Biochemist: The target is a pentapeptide repeat-containing protein from Geodermatophilaceae.

Target sequence: MDWWGGELDGVTFTRCRFDDAALEELVTRRCVFDSCVLTGVRMAGAQHLGSAFLSCRFDRARLFDVTWQGCKLTGSQFPGVELKHATPTECDWSWTSLRGADLSGLDLSGQRFREADLTDADLRECDLTGADLDRTRLQGVQLRGADLRGASTDAVDWREFALTGVRLDLAQAVQVARAHGALVAD

Starting minibinder: MKKIVRRTGVITVELSPDLSEEERLEKIREFERLFFAAVKKYPGHNPVADIHVEGNTLEFTIEYEEEED

Structure prediction before any mutation:
Amino acid sequence: MDWWGGELDGVTFTRCRFDDAALEELVTRRCVFDSCVLTGVRMAGAQHLGSAFLSCRFDRARLFDVTWQGCKLTGSQFPGVELKHATPTECDWSWTSLRGADLSGLDLSGQRFREADLTDADLRECDLTGADLDRTRLQGVQLRGADLRGASTDAVDWREFALTGVRLDLAQAVQVARAHGALVAD
Amino acid sequence: MKKIVRRTGVITVELSPDLSEEERLEKIREFERLFFAAVKKYPGHNPVADIHVEGNTLEFTIEYEEEED
């Protein structure tokens, strides 16, 4: 079924289920999905413009070529989901679970990840410049080739992941040294 | 072991206050058609659907059953 005529504007879905739903190329504008189940949803080619997905479950979602422009994804869960073929811009990922998710190669510059769980996520080659990474969980994250310069990194545990090939700014380098017990001179 | 729980999903549509009465009715019919088409494939068990219109707000509810561990 071609859900919702292919385009939705200003619609709110609360506690709705979309298990295995066919939502390819769906366009949403200013829509809200609150506490929805999107397990196995097929969203290839969808465009989400100024929409919100709050506390939603994306287990096994197929998100190839999805556009997320100015979206709020707060509290949503993307366990092991492949996101590297998506195009997120100006998104808010605060409090998301991205455990084991593949975001490699993405431009995530300036985006908000405050308190997100990125445990074991693949962030290789990501542009994270200027991102908000405060209080993120980064245990086991892959970051080779990523650029973190200008990102906010309050309460990040720098000892829980490898930094080989990661671009840091000087303030971050000081945080790394202190995490390993160094007494850094003023 | 097998608990049956009723759950409620809600779809809310806010209509523009600038719509003419004819445009408003056409929008309501359009969303009603889409809602009932979606209900036919709703993954929850024993769905019961209701539509409520209040002012410029359309509210579609779906009550359904599912097993909980």

Structural biologist: Every structure and change in binding here is computed rather than measured.

Biochemist: The first candidate changes binder threonine 8 to glutamine and phenylalanine 31 to leucine. What did they touch?

Structural biologist: Thr8 made a backbone hydrogen bond to target Arg15, and Phe31 rested against target Val11. Predicted binding is far weaker, with no reliable placement of the binder. Leucine may underfill the ring's space, but either replacement could be responsible.

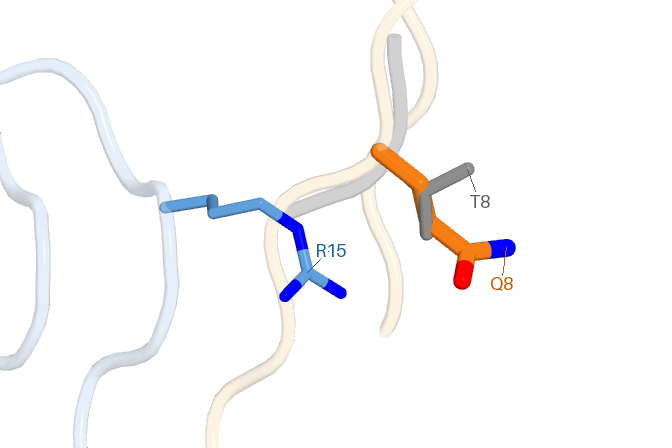
Threonine 8 to glutamine near target Arg15, with old side chains gray, new ones orange and target residues blue. The close-ups each come from a single predicted structure, whose polar contacts are dashed; the text counts only contacts that most of the models share.

Biochemist: What about isoleucine 11 to leucine, lysine 41 to methionine and tyrosine 42 to lysine?

Structural biologist: Ile11 touched target Trp4 and Phe13, Lys41 met target Met1, and Tyr42 lay against target Arg17, hydrogen-bonding to its backbone. This scores far inferior to the start and docks uncertainly. A lysine beside that arginine might be repelled.

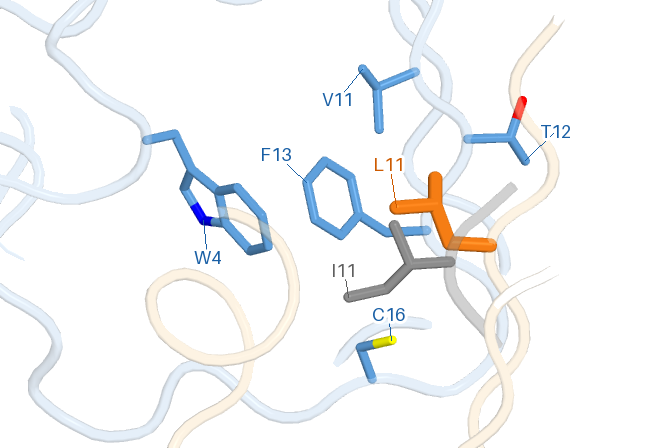
Isoleucine 11 to leucine, overlaid on the earlier pose, near target Trp4 and Phe13.

Biochemist: And leucine 34 to arginine with glutamate 66 to lysine?

Structural biologist: Leu34 touched target Trp4, and Glu66 formed a salt bridge with target Arg17. The pair falls far behind in the prediction, without a convincing complex. Plausibly, one charge disrupts a hydrophobic contact while the other turns attraction into repulsion.

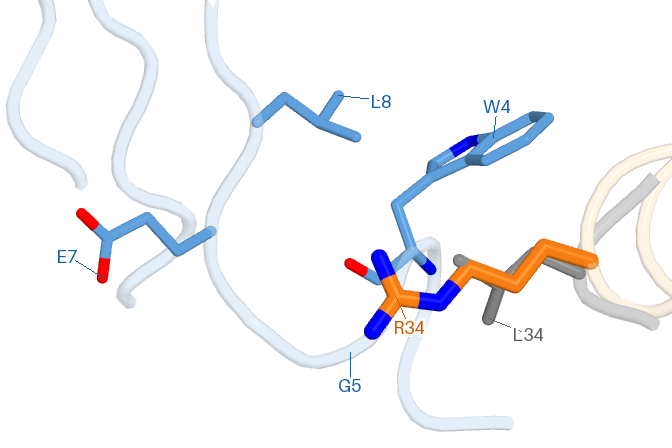
Leucine 34 to arginine, overlaid on the earlier pose, near target Trp4 and Leu8.

Biochemist: Glutamate 30 to tyrosine, proline 43 to alanine and histidine 45 to arginine?

Structural biologist: Only Pro43 had steady contacts, with target Arg17 and Asp19. The combination is predicted to be very harmful, leaving the binder's position unresolved. Losing proline may loosen its loop, so the starting design stays.

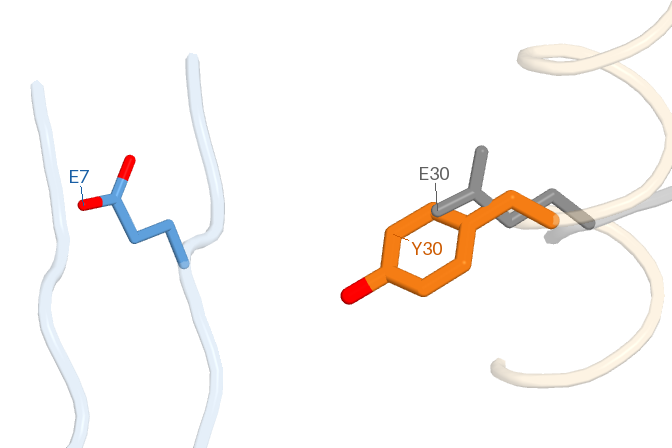
Glutamate 30 to tyrosine near target Glu7.

Biochemist: Suppose glutamate 30 to tyrosine comes with alanine 38 to isoleucine.

Structural biologist: Glu30 had no regular partner, while Ala38, on the same helix, touched target Trp3. This comes out ahead in the prediction and becomes the working design. Tyr30 grazes target Glu7, and Ile38 reaches both Trp3 and Trp4, though binder Ile11 loses Trp4. Better coverage of the tryptophans may help, but the credit cannot be divided.

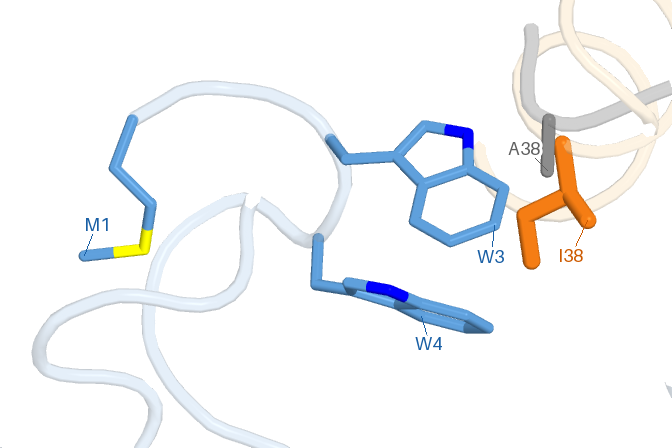
Alanine 38 to isoleucine beside target Met1, Trp3 and Trp4.

Biochemist: From there, glutamate 14 to aspartate and glutamate 66 to glutamine?

Structural biologist: Glu14 skimmed target Gly10, and Glu66 paired with target Arg17. Binding is predicted to weaken greatly. Asp14 keeps its faint contact, but neutral Gln66 only brushes Arg17, which points to the lost salt bridge.

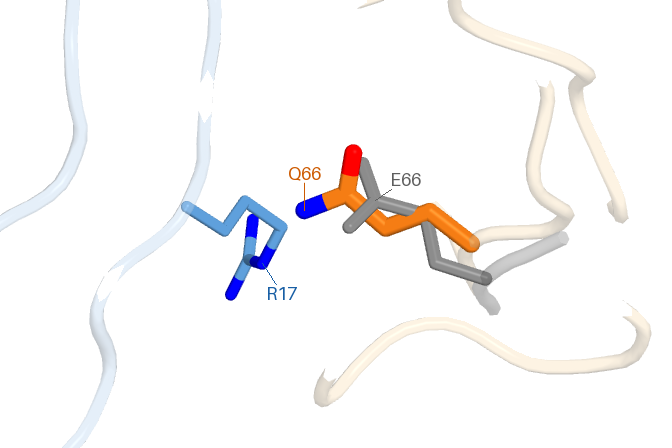
Glutamate 66 to glutamine beside target Arg17.

Biochemist: How about threonine 12 to serine and lysine 41 to glutamate?

Structural biologist: Binder Thr12 hydrogen-bonded backbone to backbone with target Thr12, and Lys41 in the working design formed a salt bridge with target Asp2. The candidate is inferior by the score. Ser12 keeps the pairing, while Glu41 only grazes target Met1. Asp2 may repel glutamate, and serine favors strands less than threonine does.

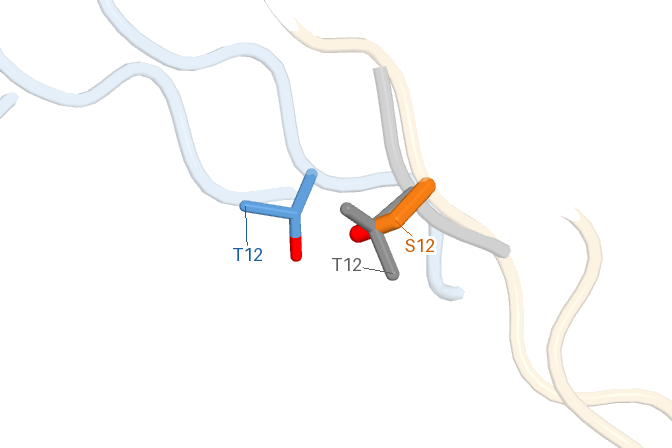
Threonine 12 to serine opposite target Thr12.

Biochemist: Leucine 34 to proline, with isoleucine 38 to alanine?

Structural biologist: Leu34 leaned on target Trp4, and Ile38 on Trp3 and Trp4. This is predicted to bind much more weakly. Pro34 touches target Trp3, and Ala38 only Met1. Proline probably distorts the helix, while alanine covers less surface.

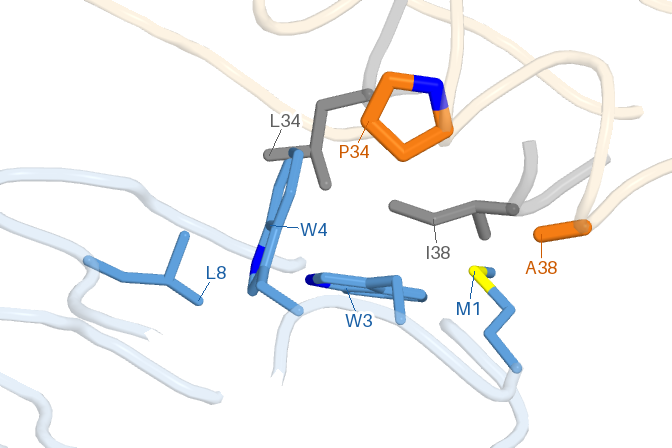
Leucine 34 to proline and isoleucine 38 to alanine near target Met1, Trp3 and Trp4.

Biochemist: What of glutamate 14 to asparagine and tyrosine 64 to phenylalanine?

Structural biologist: Glu14 lightly touched target Gly10, and Tyr64 lay against target Arg17. The prediction puts this behind the working design. Both contacts persist, so they do not explain the loss.

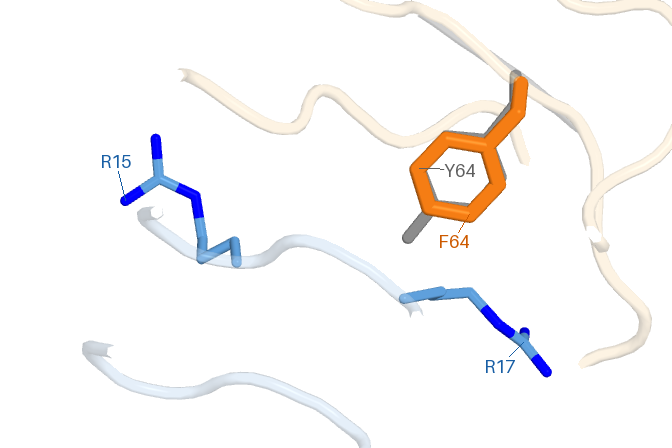
Tyrosine 64 to phenylalanine near target Arg15 and Arg17.

Biochemist: Isoleucine 11 to valine and glutamate 66 to glycine?

Structural biologist: Ile11 touched target Phe13, and Glu66 held target Arg17. Together these are predicted to be very harmful. Val11 still reaches Phe13, but Gly66 has no lasting contact. Losing the charge again seems costly, and glycine may also destabilize the strand.

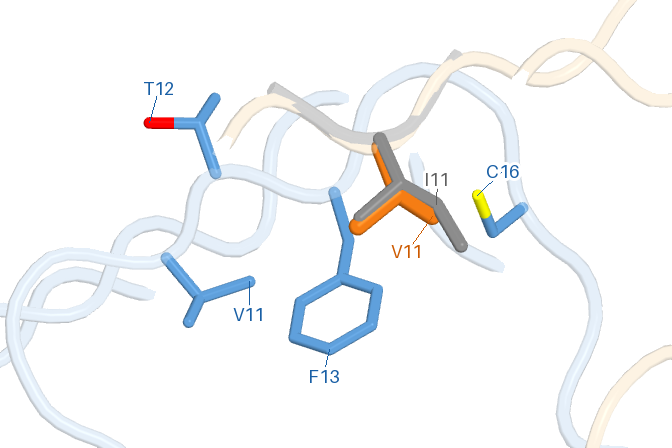
Isoleucine 11 to valine near target Val11, Phe13 and Cys16.

Biochemist: Take glycine 9 to serine, phenylalanine 35 to alanine and tyrosine 42 to alanine.

Structural biologist: Gly9 skirted target Thr14, Arg15 and Cys16, Phe35 had no steady partner, and Tyr42 gripped target Arg17. The result is far inferior by the score. Ser9 hydrogen-bonds to the target's Arg15 backbone and touches Cys16, and binder Leu34 gains target Phe13. However, Ala42 and Tyr64 lose target Arg17, and Pro43 loses target Asp19. That loss probably outweighs the gains, and Ala35 might hollow the binder's core.

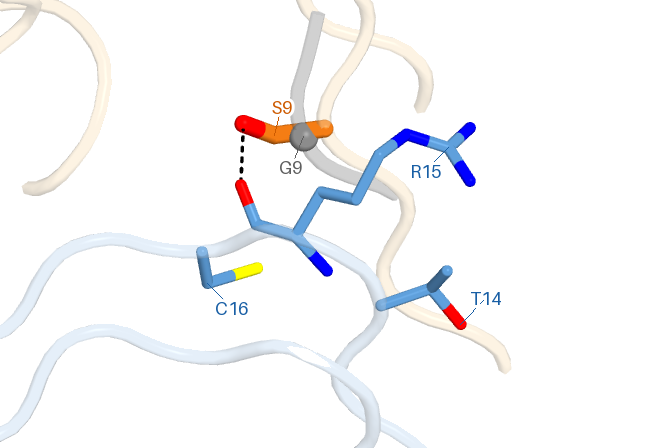
Glycine 9 to serine beside target Thr14, Arg15 and Cys16.

Biochemist: And isoleucine 38 to alanine with lysine 41 to glutamate?

Structural biologist: Ile38 covered target Trp3 and Trp4, and Lys41 paired with target Asp2. Predicted binding weakens sharply, and no dependable arrangement emerges. Less hydrophobic bulk and a reversed charge may together release the target's N-terminal end.

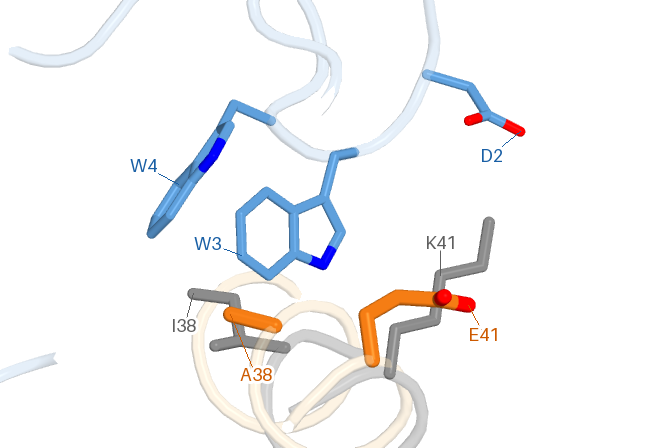
Isoleucine 38 to alanine and lysine 41 to glutamate, overlaid on the earlier pose, near target Asp2, Trp3 and Trp4.

Biochemist: Isoleucine 38 to threonine and tyrosine 42 to phenylalanine?

Structural biologist: Ile38 met the target's two tryptophans, and Tyr42 bonded to the target's Arg17 backbone. This lands far behind in the prediction, with its placement uncertain. Threonine is smaller and more polar, and phenylalanine lacks the hydroxyl that likely makes that bond.

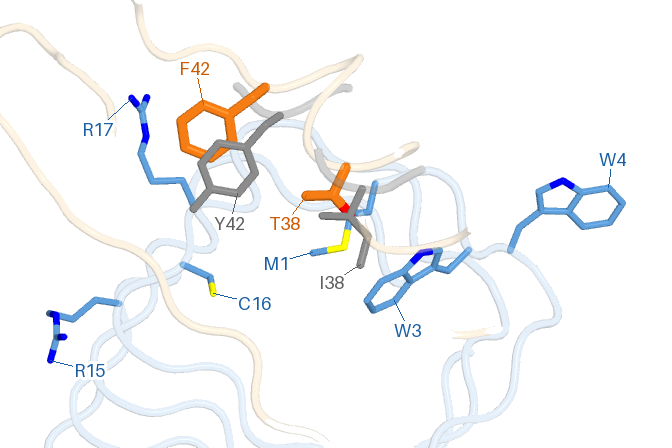
Isoleucine 38 to threonine and tyrosine 42 to phenylalanine near target Trp3, Trp4 and Arg17.

Biochemist: What about glutamate 14 to aspartate, phenylalanine 31 to histidine and phenylalanine 35 to isoleucine?

Structural biologist: Glu14 brushed target Gly10, Phe31 sat against target Val11, and Phe35 made no consistent target contact. The candidate is predicted to bind far more weakly. Asp14 and Ile35 change little at the interface, and Ile11 gains target Cys16, but His31 merely skims target Asp9 and Val11. That site may prefer a large nonpolar ring.

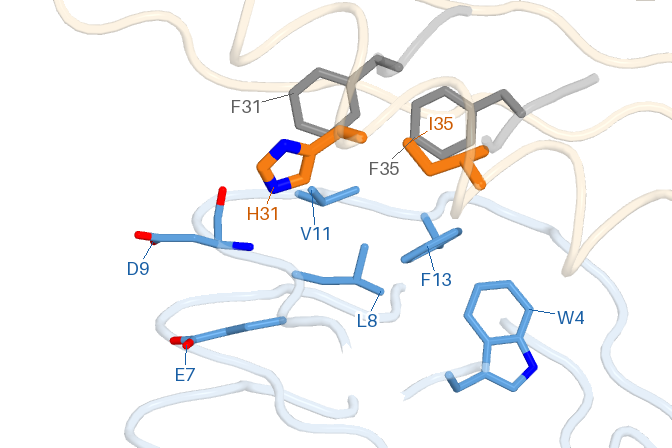
Phenylalanine 31 to histidine and phenylalanine 35 to isoleucine near target Asp9, Val11 and Phe13.

Biochemist: Glycine 9 to alanine, leucine 34 to isoleucine and histidine 45 to arginine?

Structural biologist: Gly9 lay loosely by target Thr14, Arg15 and Cys16, Leu34 touched target Trp4, and His45 had no stable partner. These are predicted to strengthen binding, and all enter the working design. Ala9 settles against target Cys16, Ile34 meets target Trp3 instead of Trp4, and Arg45 stays unengaged. A snugger hydrophobic fit is plausible, though no replacement is isolated.

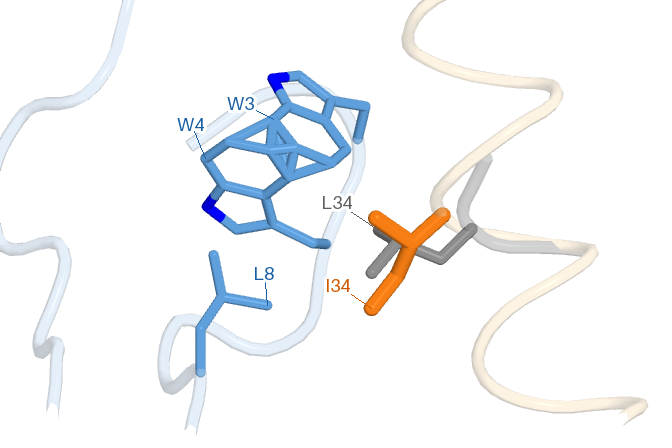
Leucine 34 to isoleucine near target Trp3, Trp4 and Leu8.

Biochemist: Then threonine 12 to valine, isoleucine 38 to leucine and lysine 41 to arginine?

Structural biologist: Binder Thr12 paired with target Thr12, Ile38 now touched just target Trp3, and Lys41 bridged to target Asp2. The score ranks this far inferior. Val12 and Leu38 keep their contacts, but Arg41 loses the bridge and grazes Trp3. Tyr30 shifts a hydrogen bond from the target's Glu7 backbone to Trp4's, and Ile11 gains target Cys16. The fit may be sensitive to shape, but the cause is unclear.

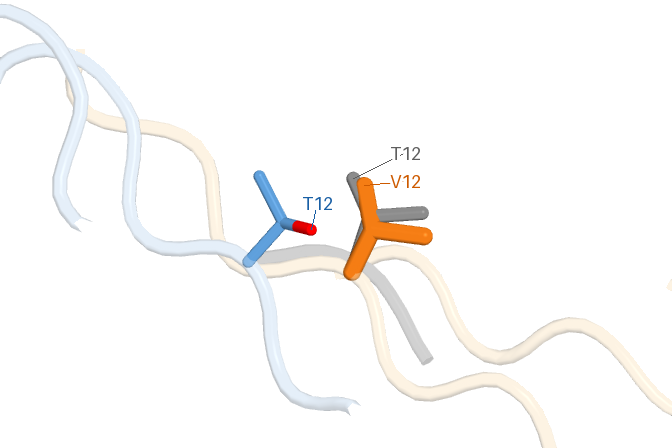
Threonine 12 to valine opposite target Thr12.

Biochemist: And glutamate 14 to proline, lysine 41 to glutamine and glutamate 65 to aspartate?

Structural biologist: Only Lys41 had a steady partner, target Asp2. The set is predicted to be harmless, scoring about level, and is not carried forward. Pro14 meets target Gly10 and Val11, Gln41 moves to target Arg17 and Asp19, bonding to the latter's backbone, and Asp65 stays unengaged. Ala9, Ile11 and Phe31 gain contacts, while Pro43 loses its partners and Tyr30 its hydrogen bond. Gains apparently offset losses, so the Asp2 bridge seems replaceable.

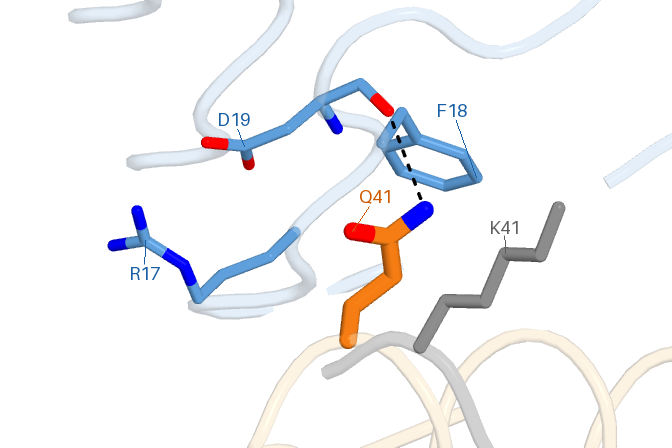
Lysine 41 to glutamine, with the old binder overlaid on the new pose, near target Arg17, Phe18 and Asp19.

Biochemist: Which design is best overall?

Structural biologist: The one carrying Ala9, Tyr30, Ile34, Ile38 and Arg45. It has a confidently modelled interface and comes out far ahead of the start in the prediction.

Final sequence: MKKIVRRTAVITVELSPDLSEEERLEKIRYFERIFFAIVKKYPGRNPVADIHVEGNTLEFTIEYEEEED

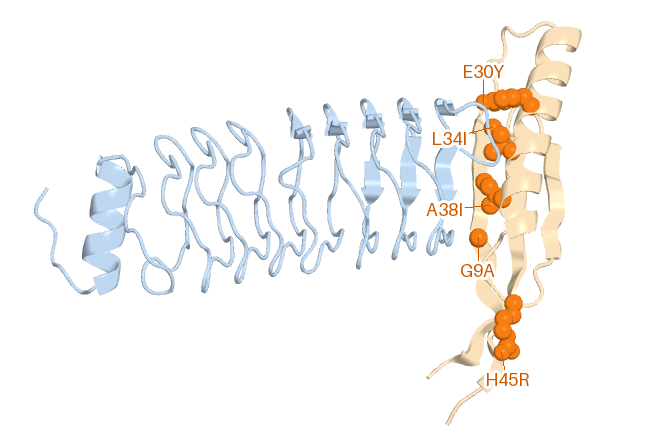
The final complex, with the target pale blue, the binder pale orange and side chains that differ from the start as orange spheres.

Biochemist: What does this target want from a binder?

Structural biologist: The predictions favor a strand whose Thr8, Val10 and Thr12 make backbone hydrogen bonds with target Arg15, Thr14 and Thr12. Alongside, they favor nonpolar side chains: small Ala9 against target Cys16, Ile11 against Phe13, Val13 and aromatic Phe31 against Val11, and branched Ile34 and Ile38 against Trp3. Tyr30 bonds to the target's Glu7 backbone, and Lys41 pairs with target Asp2. Target Arg17 appears to want an enclosure of binder Tyr42, Pro43, Tyr64 and negatively charged Glu66.

Because replacements came in groups, individual preferences remain inferences. Still, the predictions argue against removing the charge at binder position 66, replacing Tyr42, shrinking positions 31 or 38, and putting proline or arginine at 34.